# Shaping a minibinder for a CENP-V/GFA domain protein

Our target was a CENP-V/GFA domain-containing protein from Pseudomonadota.

Target sequence: MHSGKTRRIATCSCRGVGLVLAGEPRRVYACSCMECQRCTGAAFSYRAIYPDSALVGRKGETRSWRRTGSSGQWLEQTFCAKCGSVVFMRAEGLKDALSVSVGCLEDPELPPPAMLHWPGRKHKWLCLEGLPEAAAS

Starting minibinder: MTFKTEDAGEEYLTKAYFMSDEPLTAAELREYISAIESLQRKGWHSRFLRVAHESISADLAAQ

Predicted starting complex, target first:
Amino acid sequence: MHSGKTRRIATCSCRGVGLVLAGEPRRVYACSCMECQRCTGAAFSYRAIYPDSALVGRKGETRSWRRTGSSGQWLEQTFCAKCGSVVFMRAEGLKDALSVSVGCLEDPELPPPAMLHWPGRKHKWLCLEGLPEAAAS
Amino acid sequence: MTFKTEDAGEEYLTKAYFMSDEPLTAAELREYISAIESLQRKGWHSRFLRVAHESISADLAAQ
């Protein structure tokens, strides 16, 4: 019998880092701005926002890199010290929450993204069926 | 080690492995792997158990 609690492990390529996240994400989103493309090495970022209280376990050696975004607020990516997979981000504008890399959750049944941000920077050939696009493109 | 539900097993593994501040011994890691495999033999095939099995197995292999 299923207990009714959901737990996901966000992990890196080498499996050395694990975050245990309880419950469902507050929000799932994608962003095709140029910085998200550069920092992920992909056509868009795909992230799930969890409140800090949802982080109920954390293991493994990580490193972080912090930068100042266009708004002047800091952004910080945290990655596995061994294999480099970016597992989550934090931001000054994202109070008491973390933005988890959906690829690290390895869950195709995760609730779908609510929106694609910066759709005007998306690769022309890319079609994300059913994904609402933000007004600012 | 056995559990009445998958949730109880997941909670145990979270506390025993993913909240541990100390290096775990090979014997402890094998015990956790065995617990996961026991749950899987009972029909519990969640993604959590698969990823936990992979993570703990990688840890054991590194020792």

Every structure and binding effect here was computed rather than measured, so take each as a plausible guess.

## 1. E54Y

We began in the binder's third helix with E54Y. E54 formed a salt bridge with target R15, but lay near the similarly charged target E106. The predicted outcome was a decline in binding.

Y54 rested against R15, and binder V51 lost contact with target T11. A bulky ring was probably a poor substitute for a flexible polar side chain. The starting design remained our best so far, the incumbent.

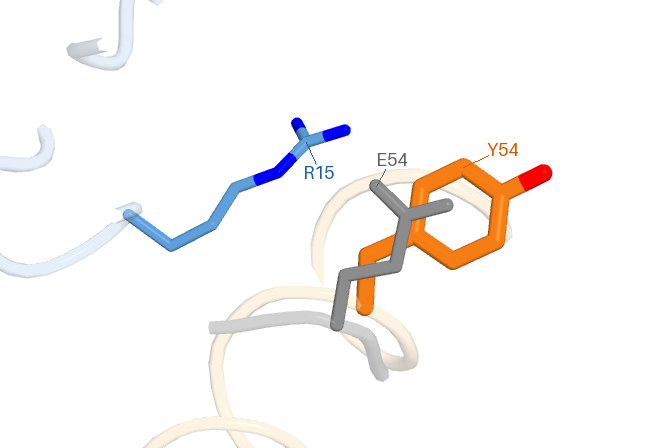
E54Y beside target R15, with the old side chain gray, the new one orange and the target blue. Only one of the repeated predictions is pictured each time, with dashes for its possible hydrogen bonds; the text follows the consensus of the predictions, so the two can differ.

## 2. M19Q

In the binder's first helix, M19 only grazed target V56 and G57. With M19Q, the modelled complex seemed more tightly bound.

Glutamine formed a hydrogen bond to the backbone of V56, so its amide apparently turned a glancing contact into a specific one. This variant became the incumbent.

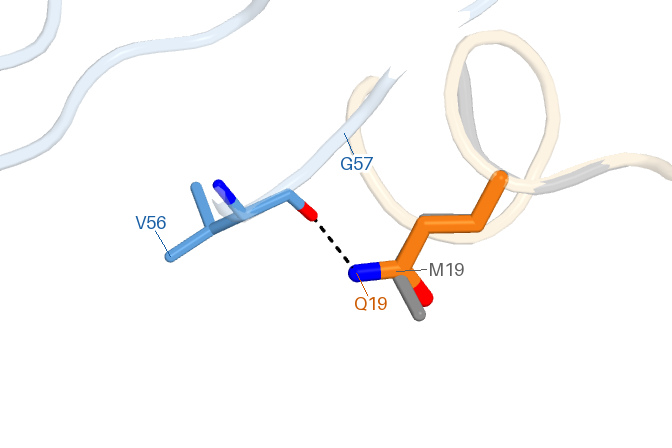
M19Q with target V56 and G57.

## 3. S20I/R50Y

Binder S20, in a loop, brushed target K59, while R50, in the third helix, paired with target E106 near the positive target R15. When S20I/R50Y was assessed, the computed verdict was strongly detrimental.

The binder could not be placed reliably, leaving no contacts to interpret. Removing the salt bridge may have mattered, but we could not separate the mutations. Neither was kept.

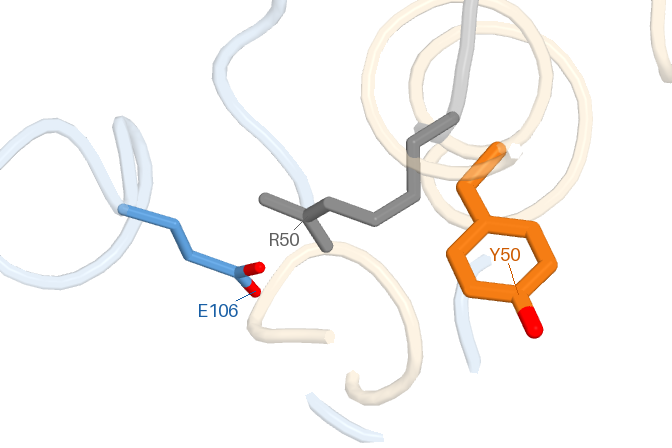
R50Y near target E106, with the variant laid onto the earlier design's pose.

## 4. T14D/R47N

Binder T14, in the first helix, lay against target V20 and V56. Binder R47, in the third, formed a salt bridge with target D107 and a hydrogen bond to the backbone of target E106. Carrying T14D/R47N, the binder was predicted to interact far more weakly than the incumbent.

D14 retained only V20, and N47 only D107, now through a hydrogen bond. Binder F18 lost target G57, although binder Y17 and R50 gained hydrogen bonds. A charge beside valine and a missing salt bridge were both plausible costs. The incumbent stayed.

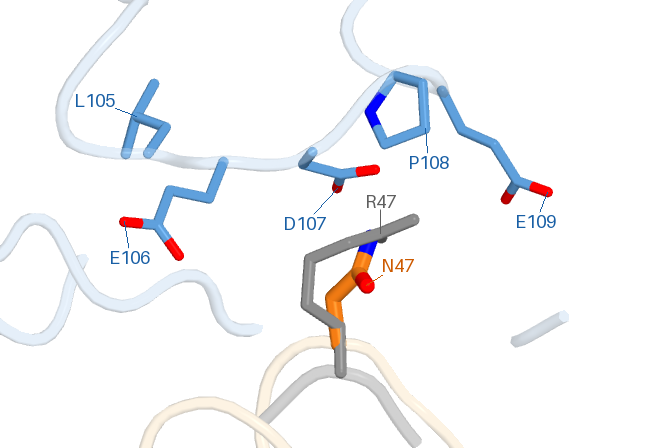
R47N beside target residues L105 through E109.

## 5. T25S

Next came T25S, at a binder loop position with no lasting target contact. The predicted outcome was essentially no change.

Serine did not engage the target either, which presumably made the missing methyl group unimportant. We kept T25.

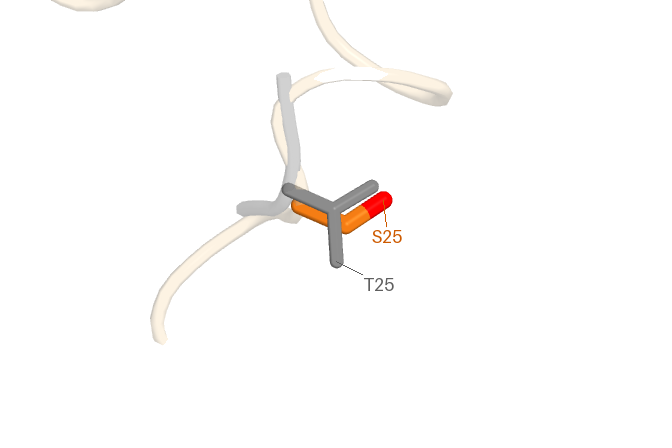
T25S, with no target residue near enough to draw.

## 6. E10Y

Binder E10, in the first helix, lay against target R7 and formed a salt bridge with it. With E10Y, the modelled complex seemed much more loosely bound.

Tyrosine hardly reached R7, and binder D7 also lost its salt bridge and backbone hydrogen bond to that arginine. One mutation had apparently undone a small polar network, and it was dropped.

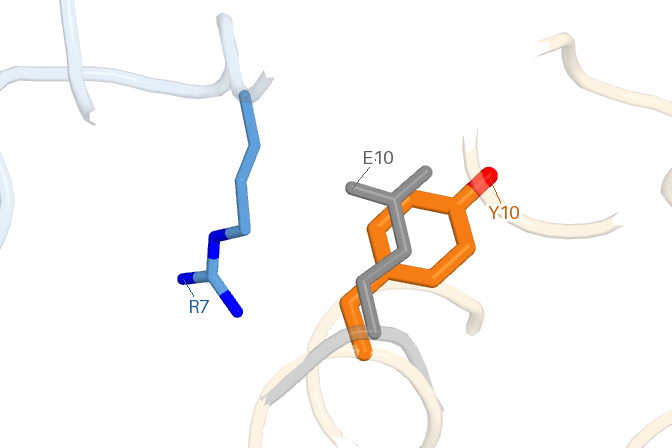
E10Y with target R7.

## 7. S55M

Binder S55, in the third helix, made only slight contact with target T11 and R15. For the S55M variant, the computed verdict was beneficial.

Methionine settled against target R15, V17 and G18, although binder F18 gave up its own contact with G18. The longer, nonpolar side chain probably covered surface that serine could not reach. S55M joined M19Q in the incumbent.

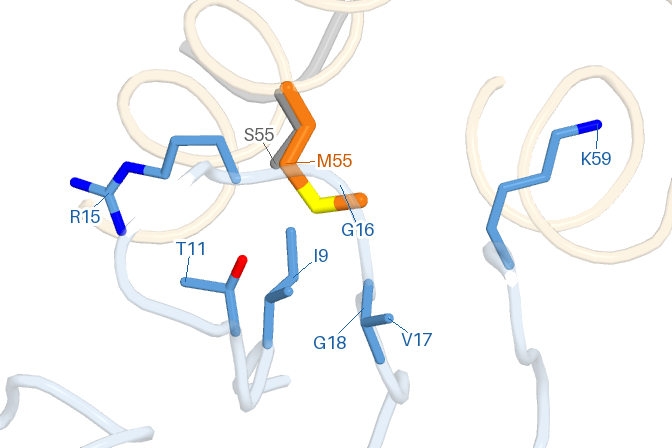
S55M among target residues including T11, R15, V17 and G18.

## 8. T14F/F48V

In this incumbent, binder T14 touched target V56, while F48, in the third helix, covered target R7, I9 and V20. Carrying T14F/F48V, the binder had a much weaker predicted interaction.

F14 now contacted R7 and V20, and V48 kept only R7 and I9. Binder E11 gained a salt bridge to R7, but binder D7 lost its bonds there and E10 its packing. Moving the aromatic bulk may have disturbed the arrangement around that arginine, though neither mutation was tested alone. Both were discarded.

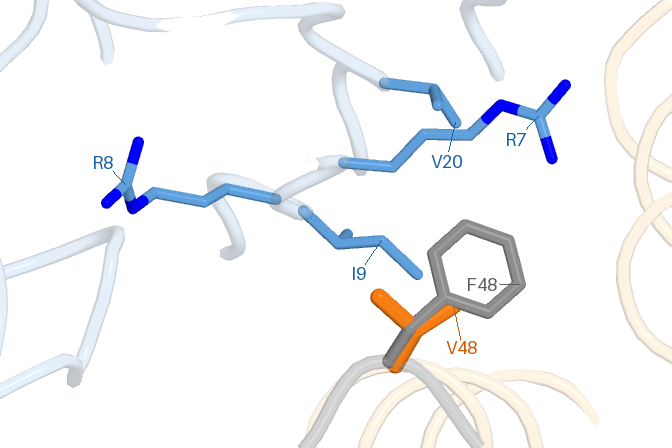
F48V with target R7, R8, I9 and V20.

## 9. F18R/E54R

Then came F18R/E54R. Binder F18, in the first helix, nestled against target I9, V20 and G57 and shared a backbone hydrogen bond with target R58. Binder E54 paired with target R15. The predicted outcome was a steep decline in binding.

No trustworthy arrangement emerged, so we had only chemistry to go on. One arginine would have faced a hydrophobic patch and the other a positive charge, and either could have hurt. The incumbent stood.

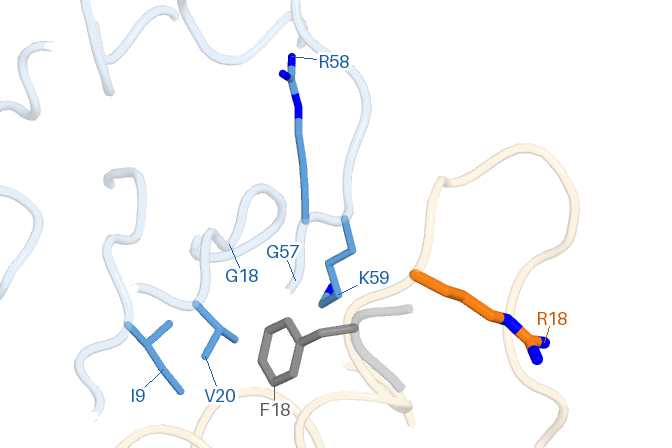
F18R with target residues including I9, V20, G57 and R58.

## 10. E10T

We returned to binder E10, still paired with target R7. With E10T, the modelled complex seemed more loosely bound.

Threonine stayed against R7, and binder T14 gained a hydrogen bond to it, but binder D7 again lost both its bonds there. Two quite different neutral replacements had now disrupted this network, suggesting that the negative charge mattered. E10 was retained.

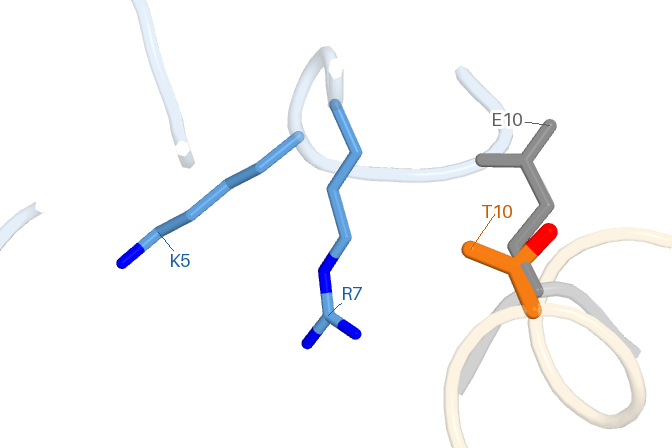
E10T with target K5 and R7.

## 11. E11Q

What about the next residue along? Binder E11 only skimmed target R7. When E11Q was assessed, the mutation was predicted to be inconsequential.

Glutamine was just as peripheral, so this charge, unlike its neighbor's, seemed to contribute little. The mutation was not carried forward.

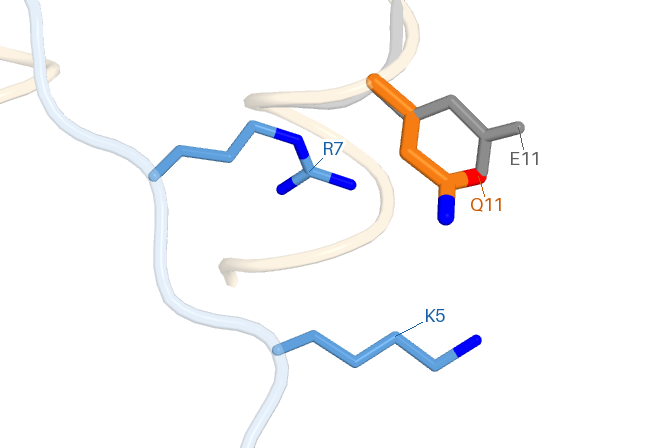
E11Q with target K5 and R7.

## 12. L24H

Binder L24, in a loop, lay just within reach of target K59. Carrying L24H, the binder roughly matched the incumbent in predicted strength.

Histidine formed a hydrogen bond to K59, and binder F18 and S20 also gained contacts with that lysine. The contacts did not explain why no benefit followed. We kept L24.

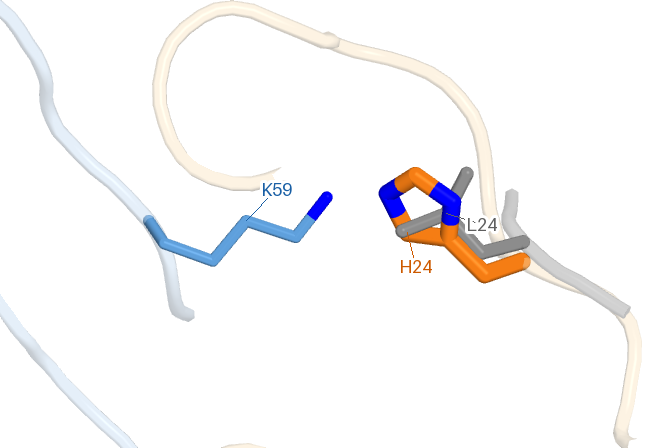
L24H with target K59.

## 13. E54Q

The next mutation, E54Q, removed the charge from the binder glutamate that lay against target R15 in a salt bridge. The predicted outcome was no appreciable change.

Glutamine kept the packing and made a hydrogen bond to R15. Set beside the tyrosine result, this suggested that a slender polar partner was enough, charged or not. E54 stayed.

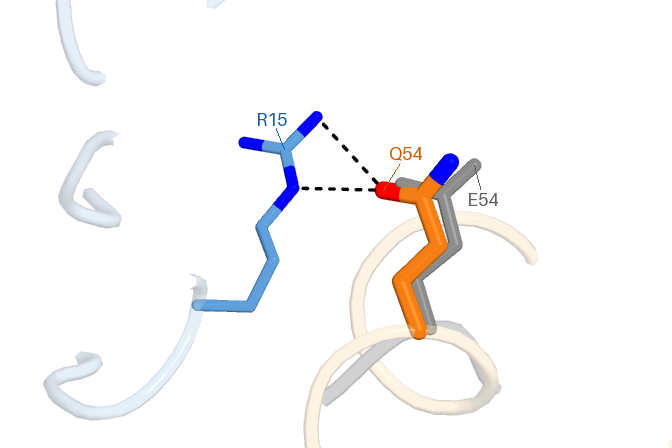
E54Q with target R15.

## 14. F18L/D59Q

Binder F18 covered target I9, V20 and G57, while D59, in the third helix, scarcely met target K59. With F18L/D59Q, the modelled complex seemed less tightly bound.

Leucine preserved I9, V20 and the backbone bond to target R58 but lost G57, and Q59 remained marginal. Binder M55 lost target V17, although binder S20 and D21 gained hydrogen bonds. Leucine may have filled the patch less completely, but we could not exclude an effect of D59Q. Neither was adopted.

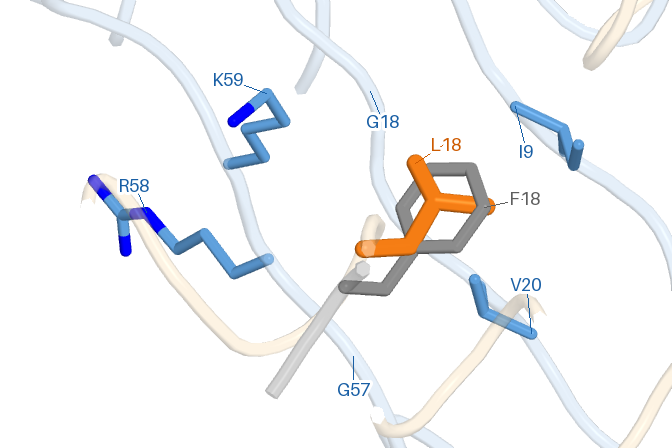
F18L with target residues including I9, V20, G57 and R58.

## 15. E11K/R47M

Binder E11 sat at the fringe of target R7, and binder R47 held target D107 and the backbone of E106. For E11K/R47M, the computed verdict was detrimental.

K11 brought a positive charge against R7, and binder D7 lost its backbone hydrogen bond there. M47 touched E106 but made none of arginine's polar bonds. Repulsion, the lost bonds or both could have been responsible. The incumbent was unchanged.

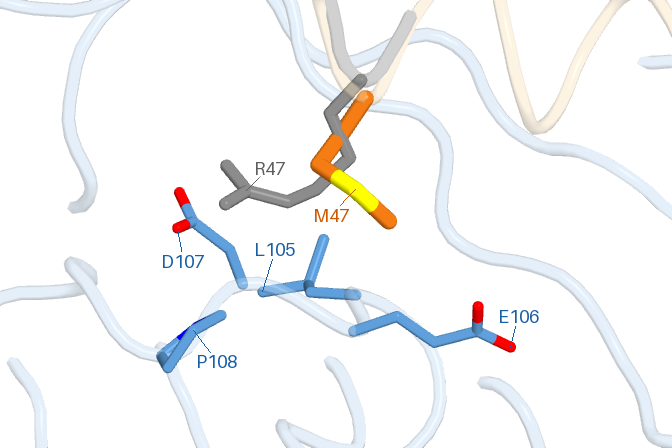
R47M with target L105, E106, D107 and P108.

## 16. V51E

Binder V51, in the third helix, rested on I9 and T11 in a target strand. Carrying V51E, the binder was expected to hold on far more weakly than the incumbent.

Glutamate kept I9 and gained a salt bridge with target R15, but lost T11 and approached the negative target E106. That repulsion, together with the cost of partly burying a charge, probably outweighed the new pairing. The variant was set aside.

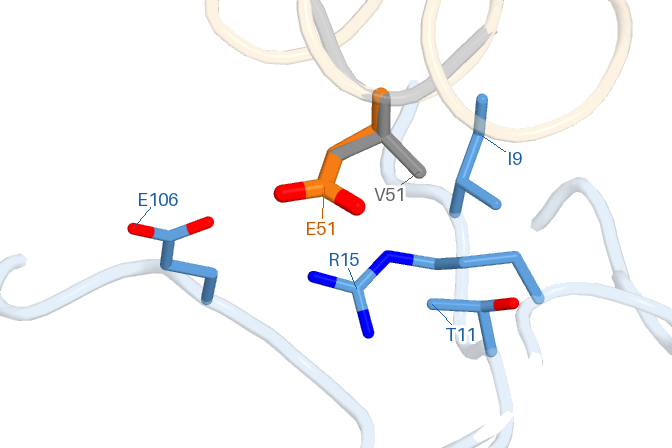
V51E with target I9, T11, R15 and E106.

## 17. V51I/A58V

Both mutations in V51I/A58V fell in the binder's third helix, where V51 contacted target I9 and T11, and A58 lightly touched target C14 and R15. The predicted outcome was an improvement in binding.

I51 kept both partners and also reached target E106, while V58 leaned on R15. Slightly larger nonpolar side chains probably fitted more snugly, though we could credit neither alone. This variant became the incumbent.

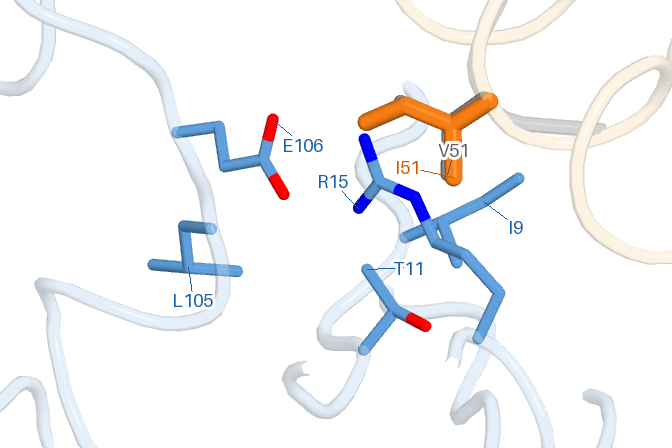
V51I with target I9, T11, R15, L105 and E106.

## What the target wanted

The best design carried M19Q/V51I/S55M/A58V. It was predicted to bind far better than the start, through a confidently modelled interface.

Final sequence: MTFKTEDAGEEYLTKAYFQSDEPLTAAELREYISAIESLQRKGWHSRFLRIAHEMISVDLAAQ

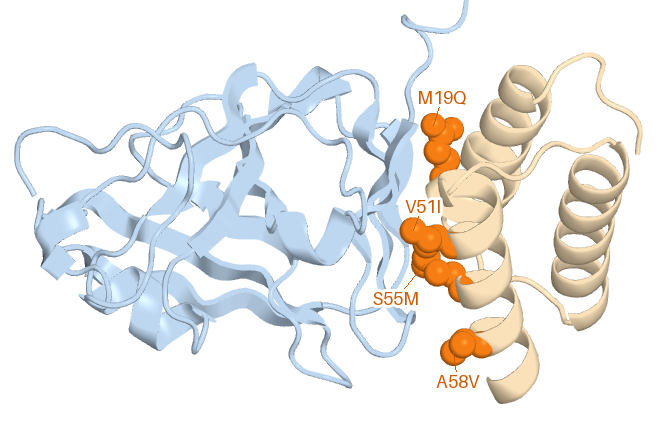
The final complex, with the target pale blue, the binder pale orange and side chains that differ from the start as orange spheres.

So what did the predictions favor? At the center, they favored nonpolar cover for target I9, T11 and V20, from aromatic binder F18 and F48 and a branched aliphatic residue at position 51. Binder T14 sat alongside, and M55 and V58 extended the packing to target R15.

Around that center, they favored well-placed polar partners. Acidic binder D7 and E10 held target R7, while basic binder R47 and R50 met target D107 and E106, although those arginines were only ever mutated in double variants. Binder Q19 bonded to the backbone of target V56, and either glutamate or glutamine at binder position 54 suited target R15.

The predictions argued against putting charge into the nonpolar center or neutralizing binder E10. They also disfavored, less certainly, shrinking the two phenylalanines. An extra hydrogen bond or salt bridge was no guarantee of progress, since the predicted gains came from adding contacts while the main ones stayed in place.